# Changing a minibinder against ribosomal protein bS20

The target is the bacterial small ribosomal subunit protein bS20.

Target sequence: MYLKDEKMANHKQAIKRHKQSVKRRSTNRFFMSTMRTHLKRARHALTGEDKDLANDLVKNAAAYINKVASKGIIHRNKASRLVSRMSKRFNVTFEK

Starting binder: SRERRIRREIKRGLRRLLRLMPRSPEDEEFAEAIIALLDKDDNGDDALGFLWRQLDRNRGNPAARREIRRLLRIVARLKREHRARRRRRRQ

Backbone model:
């Protein structure tokens, strides 16, 4: 009796940990996928001629990168590097 | 409120869009995440990424593309309203 209850409790905890891990991976996958799409759109605009569109998309992507970093999904140093490189590319493209 | 009405419109549109596309568990999960974030005063940037991705993935699906473009216009309204409300709070 006592050992059976202990085994059942351990099994239930293992199932709970697995479900929480799957949810966390799904949430991280969503934010990473969304961040990559924001980056892709901003980078594409940086190869075009529309400065206002590029500025809007760069600002949106920067905000989203920092949101993803605030969730602990990417390191803040990576977020700063991504934002800095994108801002630098904007200045080279449109502010020369 | 105007923002709450706009958020409901986006949620309904996302559900319609899912019915117009081939069934995808990932797209359903992402749409659920966006719907939950809209309830938490989100500014629509999560929805933008999803909609841009779906626009690229549905080139041969005119009905889905029409709904995506409609949703992009509604999200643009949300972002304007969200920005205006934040300016009022700072004052």
């Amino acid at each position: 009796m006592y050992l059976k209850d202990e085994k059942m409790a351990n099994h239930k905890q293992a199932i709970k940990r697995h479900k929480q891990s799957v949810k966390r991976r799904s949430t991280n996958r969503f934010f990473m996928s969304t961040m990559r799409t924001h980056l892709k759109r901003a980078r594409h605009a940086l190869t075009g001629e529309d400065k206002d569109l590029a500025n809007d998309l760069v600002k949106n992507a920067a905000a989203y990168i920092n949101k993803v970093a605030s969730k602990g999904i990417i390191h803040r140093n990576k977020a700063s590097r991504l934002v800095s490189r994108m801002s630098k590319r904007f200045n080279v493209t449109f502010e020369k | 409120s105007r923002e709450r009405r706009i958020r409901r419109e986006i949620k309904r549109g996302l559900r319609r869009l899912l019915r117009l596309m081939p069934r995808s568990p990932e797209d359903e999960e992402f749409a659920e995440a966006i719907i939950a974030l809209l309830d938490k005063d989100d500014n629509g940037d999560d929805a933008l990424g999803f909609l841009w991705r779906q626009l690229d993935r549905n080139r041969g699906n005119p009905a889905a593309r029409r709904e995506i473009r409609r949703l992009l216009r509604i999200v643009a309204r949300l972002k304007r309203e969200h920005r205006a409300r934040r300016r009022r709070r700072r004052q």

All structures and effects on binding described here come from computation, not experiment.

## Helices 2 and 3 against the target

The first mutant makes two changes to the binder, F30→W in helix 2 and K79→P in helix 4. Binder F30 rests against target R29, F30 and S33, while K79 grazes target N60. By the model, the mutant is far less likely to bind, so the starting design stays. No reliable pose emerges. Tryptophan may be too bulky, or proline may break its helix.

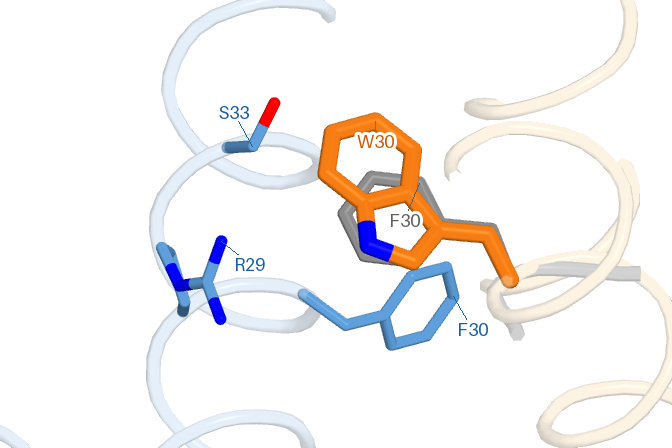
F30→W beside target R29, F30 and S33, with the old side chain gray, the new one orange and target residues blue. These views use one predicted model apiece and draw its polar contacts as dashes; the text follows the consensus of the predictions, so the two can differ.

Next come A36→E, at a helix 2 position with no lasting contact, and D45→L in helix 3, where aspartate lies against target H38 and Y64. Binding becomes more likely in the model, and both changes are kept. E36 forms a salt bridge with target K23. L45 retains the old contacts, including a backbone hydrogen bond to H38, and also reaches target N60. Either the charge pair or the broader packing could be responsible.

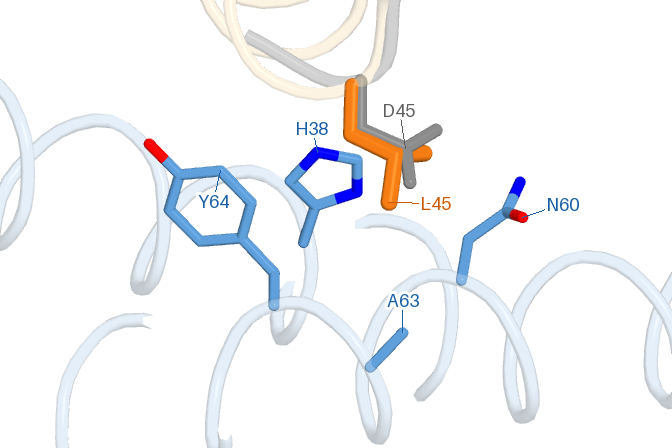
D45→L with target H38, N60, A63 and Y64.

F30→L replaces the ring lying on target R29, F30 and S33, while R53→W replaces an arginine that brushes target S33 and T37. The model finds this mutant much less likely to bind than the best design so far, and it is dropped. Its placement is uncertain. Leucine may be a poor substitute for a flat ring, or tryptophan may crowd the interface.

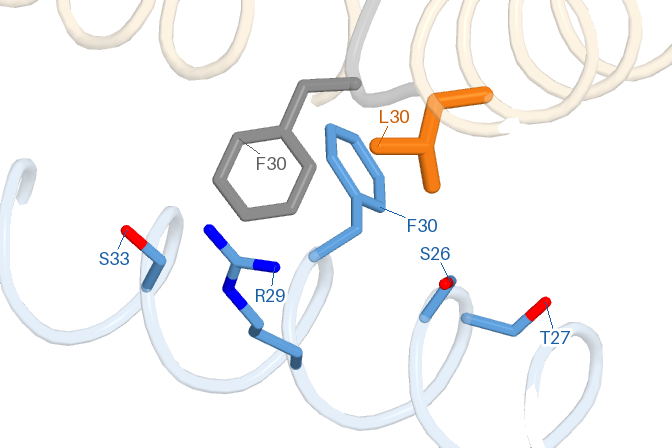
F30→L near target R29, F30 and S33.

R53→Q changes that same arginine, alongside D27→A, at a site with no stable target contact. This pair is predicted to be more likely to bind and is carried forward. A27 still has no steady partner, but Q53 hydrogen-bonds to target S33, including its backbone, and to target T37, against which it also packs. A neutral amide plausibly suits these small hydroxyl residues, though alanine may also help by favoring the helix.

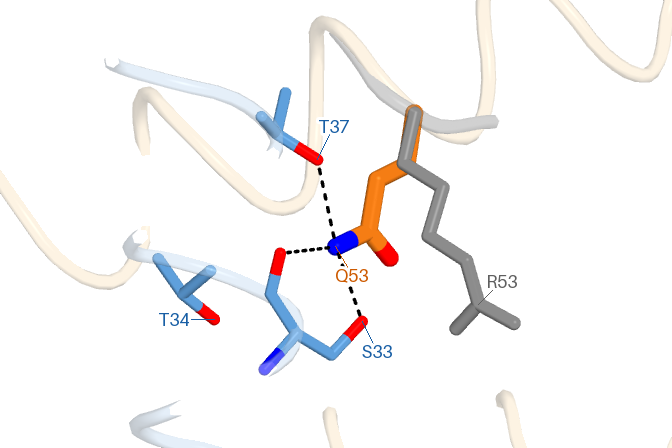
R53→Q with target S33, T34 and T37.

## Around target F30, T34 and Y64

D46→E is paired with F50→Y. Binder D46 touches target F30, packs and hydrogen-bonds with target Y64, and forms a salt bridge with target K67; F50 only skims target T34. Modelled binding becomes far less likely, and neither change stays. E46 keeps the salt bridge and reaches target F31 but loses the Y64 hydrogen bond, while Y50 has no steady contact. The longer acid may spoil the bond's geometry, or tyrosine's hydroxyl may fit poorly.

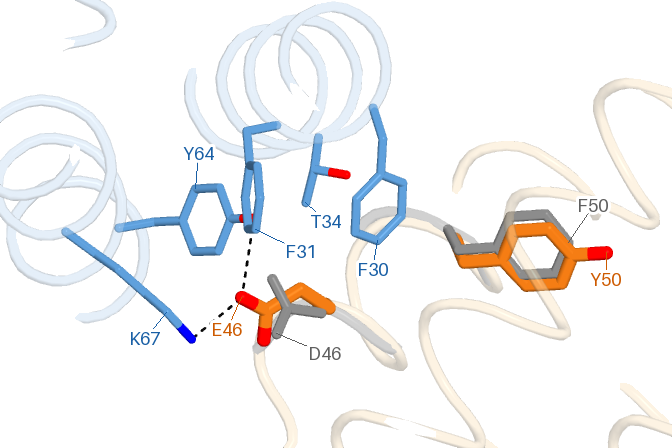
D46→E and F50→Y with target F30, F31, T34, Y64 and K67.

E29→D shortens a side chain that hydrogen-bonds to target S26 and pairs with target R29. With it, G49→W puts a large ring where glycine lightly meets target T34, T37 and H38. The mutant is far less likely to bind, by the model, and is discarded. It has no dependable pose. Glycine probably lets the helices approach closely, leaving no room for tryptophan.

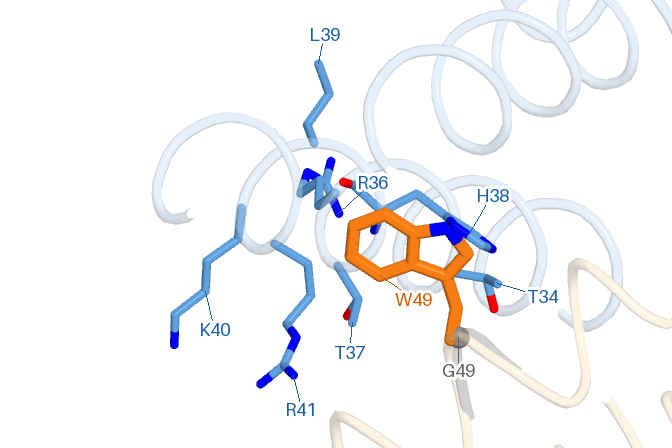
G49→W, laid onto the earlier design's pose, near target T34, T37 and H38.

F30→M and F50→N remove two binder rings, one against target R29, F30 and S33, the other just reaching target T34. The predicted likelihood of binding falls sharply, so both phenylalanines stay. Without a trustworthy pose, contacts cannot explain this, although either ring might support the binder's own fold.

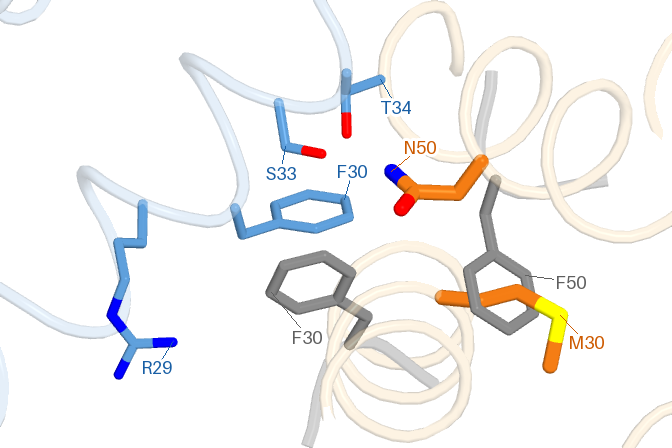
F30→M and F50→N, laid onto the earlier design's pose, with target R29, F30, S33 and T34.

E29→G and D46→S remove the acids paired with target R29 and K67. The model rates binding about as likely as before, and the best design so far stands. G29 loses its contacts, and binder E36 loses its bridge to target K23, while binder L37 gains contact with target F30. S46 still touches target F30 and Y64 and keeps the Y64 hydrogen bond that E46 lost. That bond may therefore matter more than the charge.

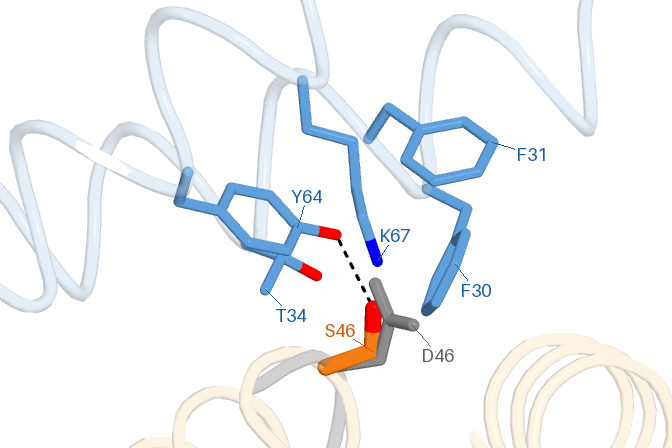
D46→S with target F30, Y64 and K67.

F30→M again replaces the ring beside target R29, F30 and S33, now with L48→F, where leucine leans on target H38. This mutant comes out much less likely to bind in the model and is set aside. No convincing complex is found. The change shared with the earlier methionine mutant casts suspicion on M30, but neither mutant isolates it.

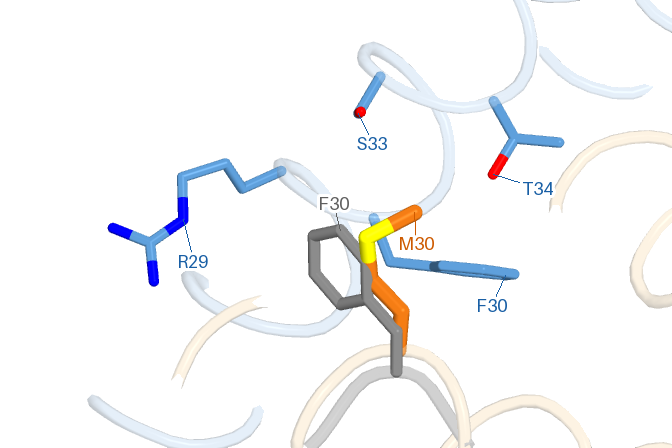
F30→M with target R29, F30, S33 and T34.

## Around target H38 and N60

A27→D and L45→D restore two starting residues. A27 has no regular partner, whereas L45 lies against target H38, N60 and Y64. Binding is less likely by the model, so A27 and L45 remain. D45 no longer reaches N60, and two other links disappear: binder Q53's hydrogen bond to target T37 and binder K79's salt bridge to target D56. Reduced packing or a less stable helix 2 could explain the decline.

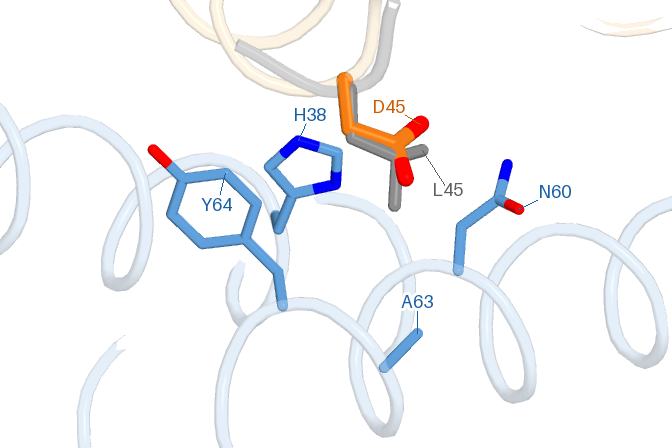
L45→D with target H38, N60, A63 and Y64.

A33→I enlarges a residue touching target F30, and L48→Q makes one touching target H38 polar. The model judges the mutant more likely to bind, and it becomes the best design so far. I33 still meets target F30, perhaps covering more of its ring. Q48 keeps H38 and adds a hydrogen bond to target N60, a natural partner for an amide. Either change could account for the gain, which comes despite losing those same Q53 and K79 links.

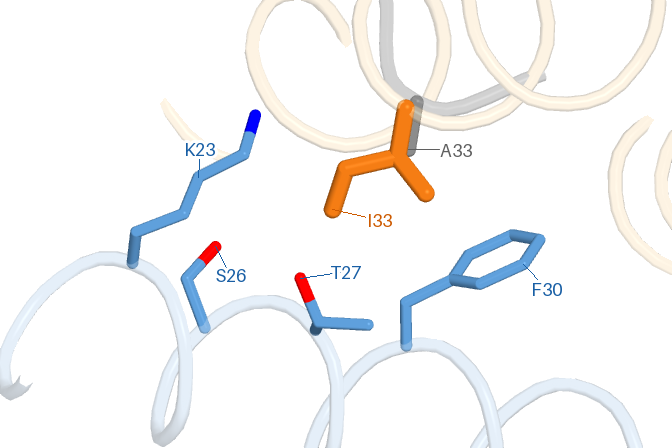
A33→I with target K23, S26, T27 and F30.

## Helix 2, the loop and the start of helix 3

I34→A trims another residue on target F30, while D42→N neutralizes a loop residue paired with target K67. The predicted chance of binding hardly moves, and the changes are not adopted. N42 loses the salt bridge, but A34 still touches target F30. Binder L37 now joins it there, and binder I33 reaches target S26, so neighbors may be compensating.

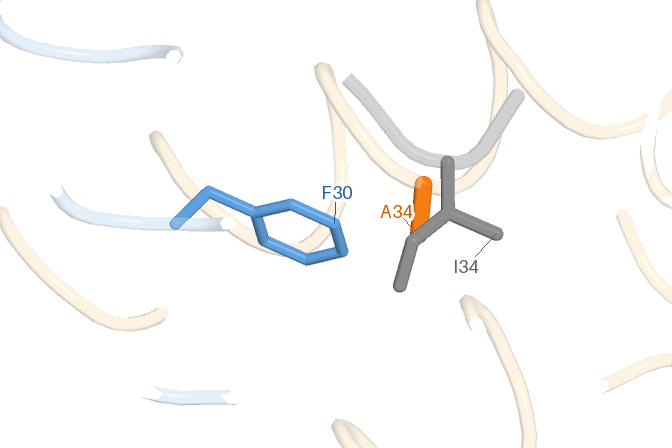
I34→A beside target F30.

F30→H alters the ring against target R29, F30 and S33, and L45→D replaces the leucine on target H38, N60 and Y64. By the model, this mutant is about equally likely to bind, so the design is unchanged. H30 touches only target F30, and binder E29 loses its bridge to target R29. D45 retains Y64 and the backbone bond to H38. Histidine's flat, similarly sized ring may supply what leucine, methionine and tryptophan do not.

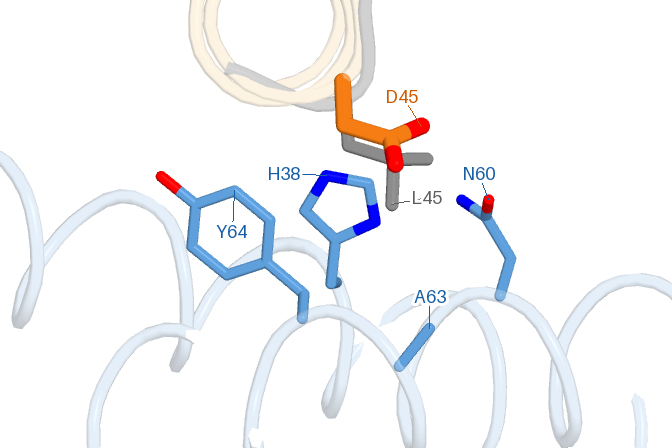
L45→D among target H38, N60, A63 and Y64.

L45→S changes the same leucine, together with E29→L, which replaces the partner of target S26 and R29. Binding is again about as likely in the model, and neither change is kept. L29 merely rests on S26, while S45 holds Y64 and the backbone bond to H38. Binder F30 loses target S33, and binder D56 loses its bridge to target R41. Position 45 may be tolerant because its hydrogen bond needs no particular side chain, and because Q48 now also engages target N60.

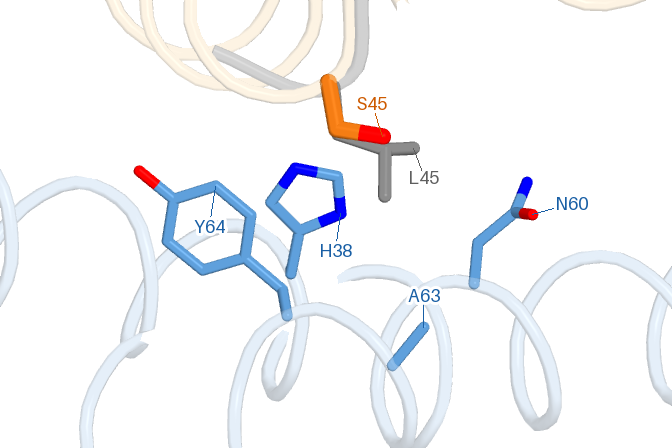
L45→S with target H38, N60, A63 and Y64.

F30→H returns at the site facing target R29, F30 and S33, accompanied by I68→A, at a helix 4 position with no consistent contact. The model sees essentially no difference in the likelihood of binding, and the best design so far stays. H30 again meets only target F30, binder E29 loses its bridge, and A68 has no partner. Binder Q53 gains bonds to target T37 and the S33 backbone, possibly offsetting the losses.

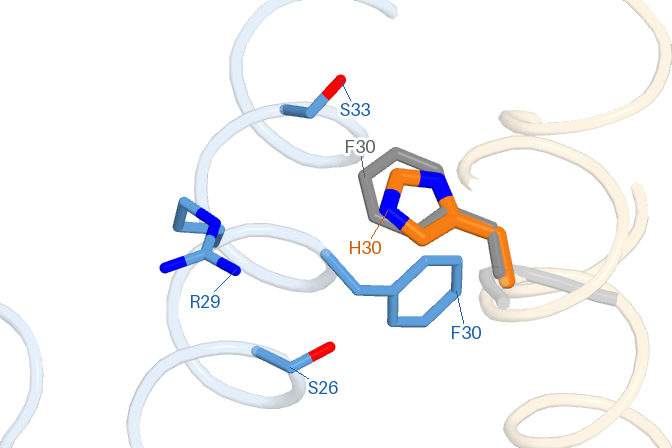
F30→H with target S26, R29, F30 and S33.

I33→M and I34→A change neighboring residues that both lie on target F30. The mutant is computed to be neither more nor less likely to bind and is not carried forward. Both positions keep that contact, binder L37 gains it, and M33 extends to target K23 and T27. This patch seems to accept several nonpolar arrangements.

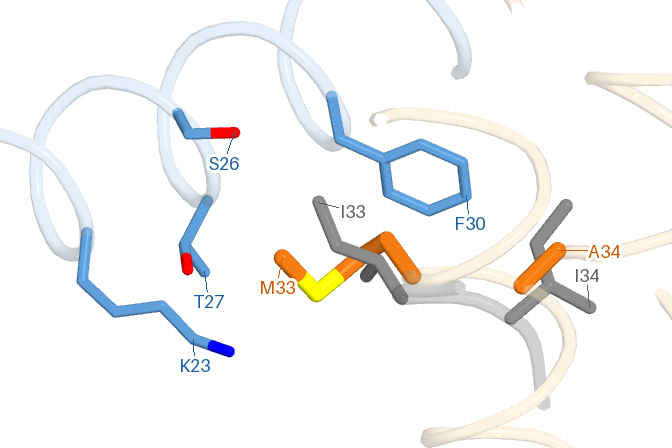
I33→M and I34→A with target K23, S26, T27 and F30.

F30→H, at the ring on target R29, F30 and S33, is now combined with G49→M, at the glycine close to target T34, T37 and H38. The model makes binding far less likely, and the pair is rejected. No pose can be assigned with confidence. Since histidine is tolerated in other pairings, crowding by M49 is the likelier cause, echoing G49→W.

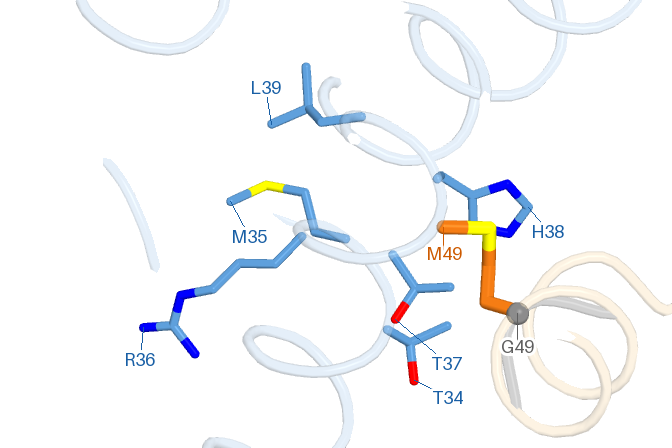
G49→M, laid onto the earlier design's pose, near target T34, T37 and H38.

## The whole interface

The best design overall carries D27→A, A33→I, A36→E, D45→L, L48→Q and R53→Q. By the model, it is far more likely to bind than the start, and its interface is predicted with confidence.

Final binder: SRERRIRREIKRGLRRLLRLMPRSPEAEEFAEIIIELLDKDDNGLDAQGFLWQQLDRNRGNPAARREIRRLLRIVARLKREHRARRRRRRQ

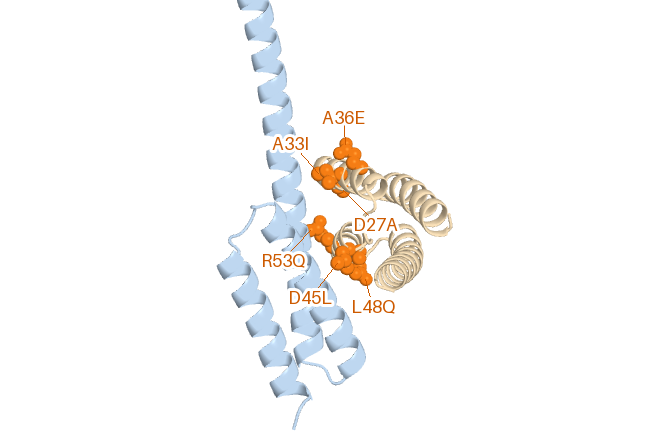
The final complex, with the target pale blue, the binder pale orange and side chains that differ from the start as orange spheres.

The predictions favor a nonpolar helix 2 face around target F30 and F31, built from binder positions 30, 33, 34 and 37. Position 30 appears to need a modest ring, phenylalanine or histidine, while 33 and 34 are more flexible.

On helix 3, they favor polar groups that reach their partners: D46 or serine to target Y64, Q48 to target N60, and Q53 to target S33. Leucine at 45 adds packing but seems replaceable once I33 and Q48 are present. Binder W52, never varied, lies across target T37, H38, R41 and L57. Acids at binder 29, 36, 42 and 56 complement the target's lysines and arginines, although several of these bridges can be lost at little predicted cost.

The clearest thing to avoid is bulk at binder G49. The predictions also discourage tryptophan, leucine or methionine at 30, glutamate at 46, polar replacements for F50 and proline in helix 4, though each warning rests on changes made in pairs.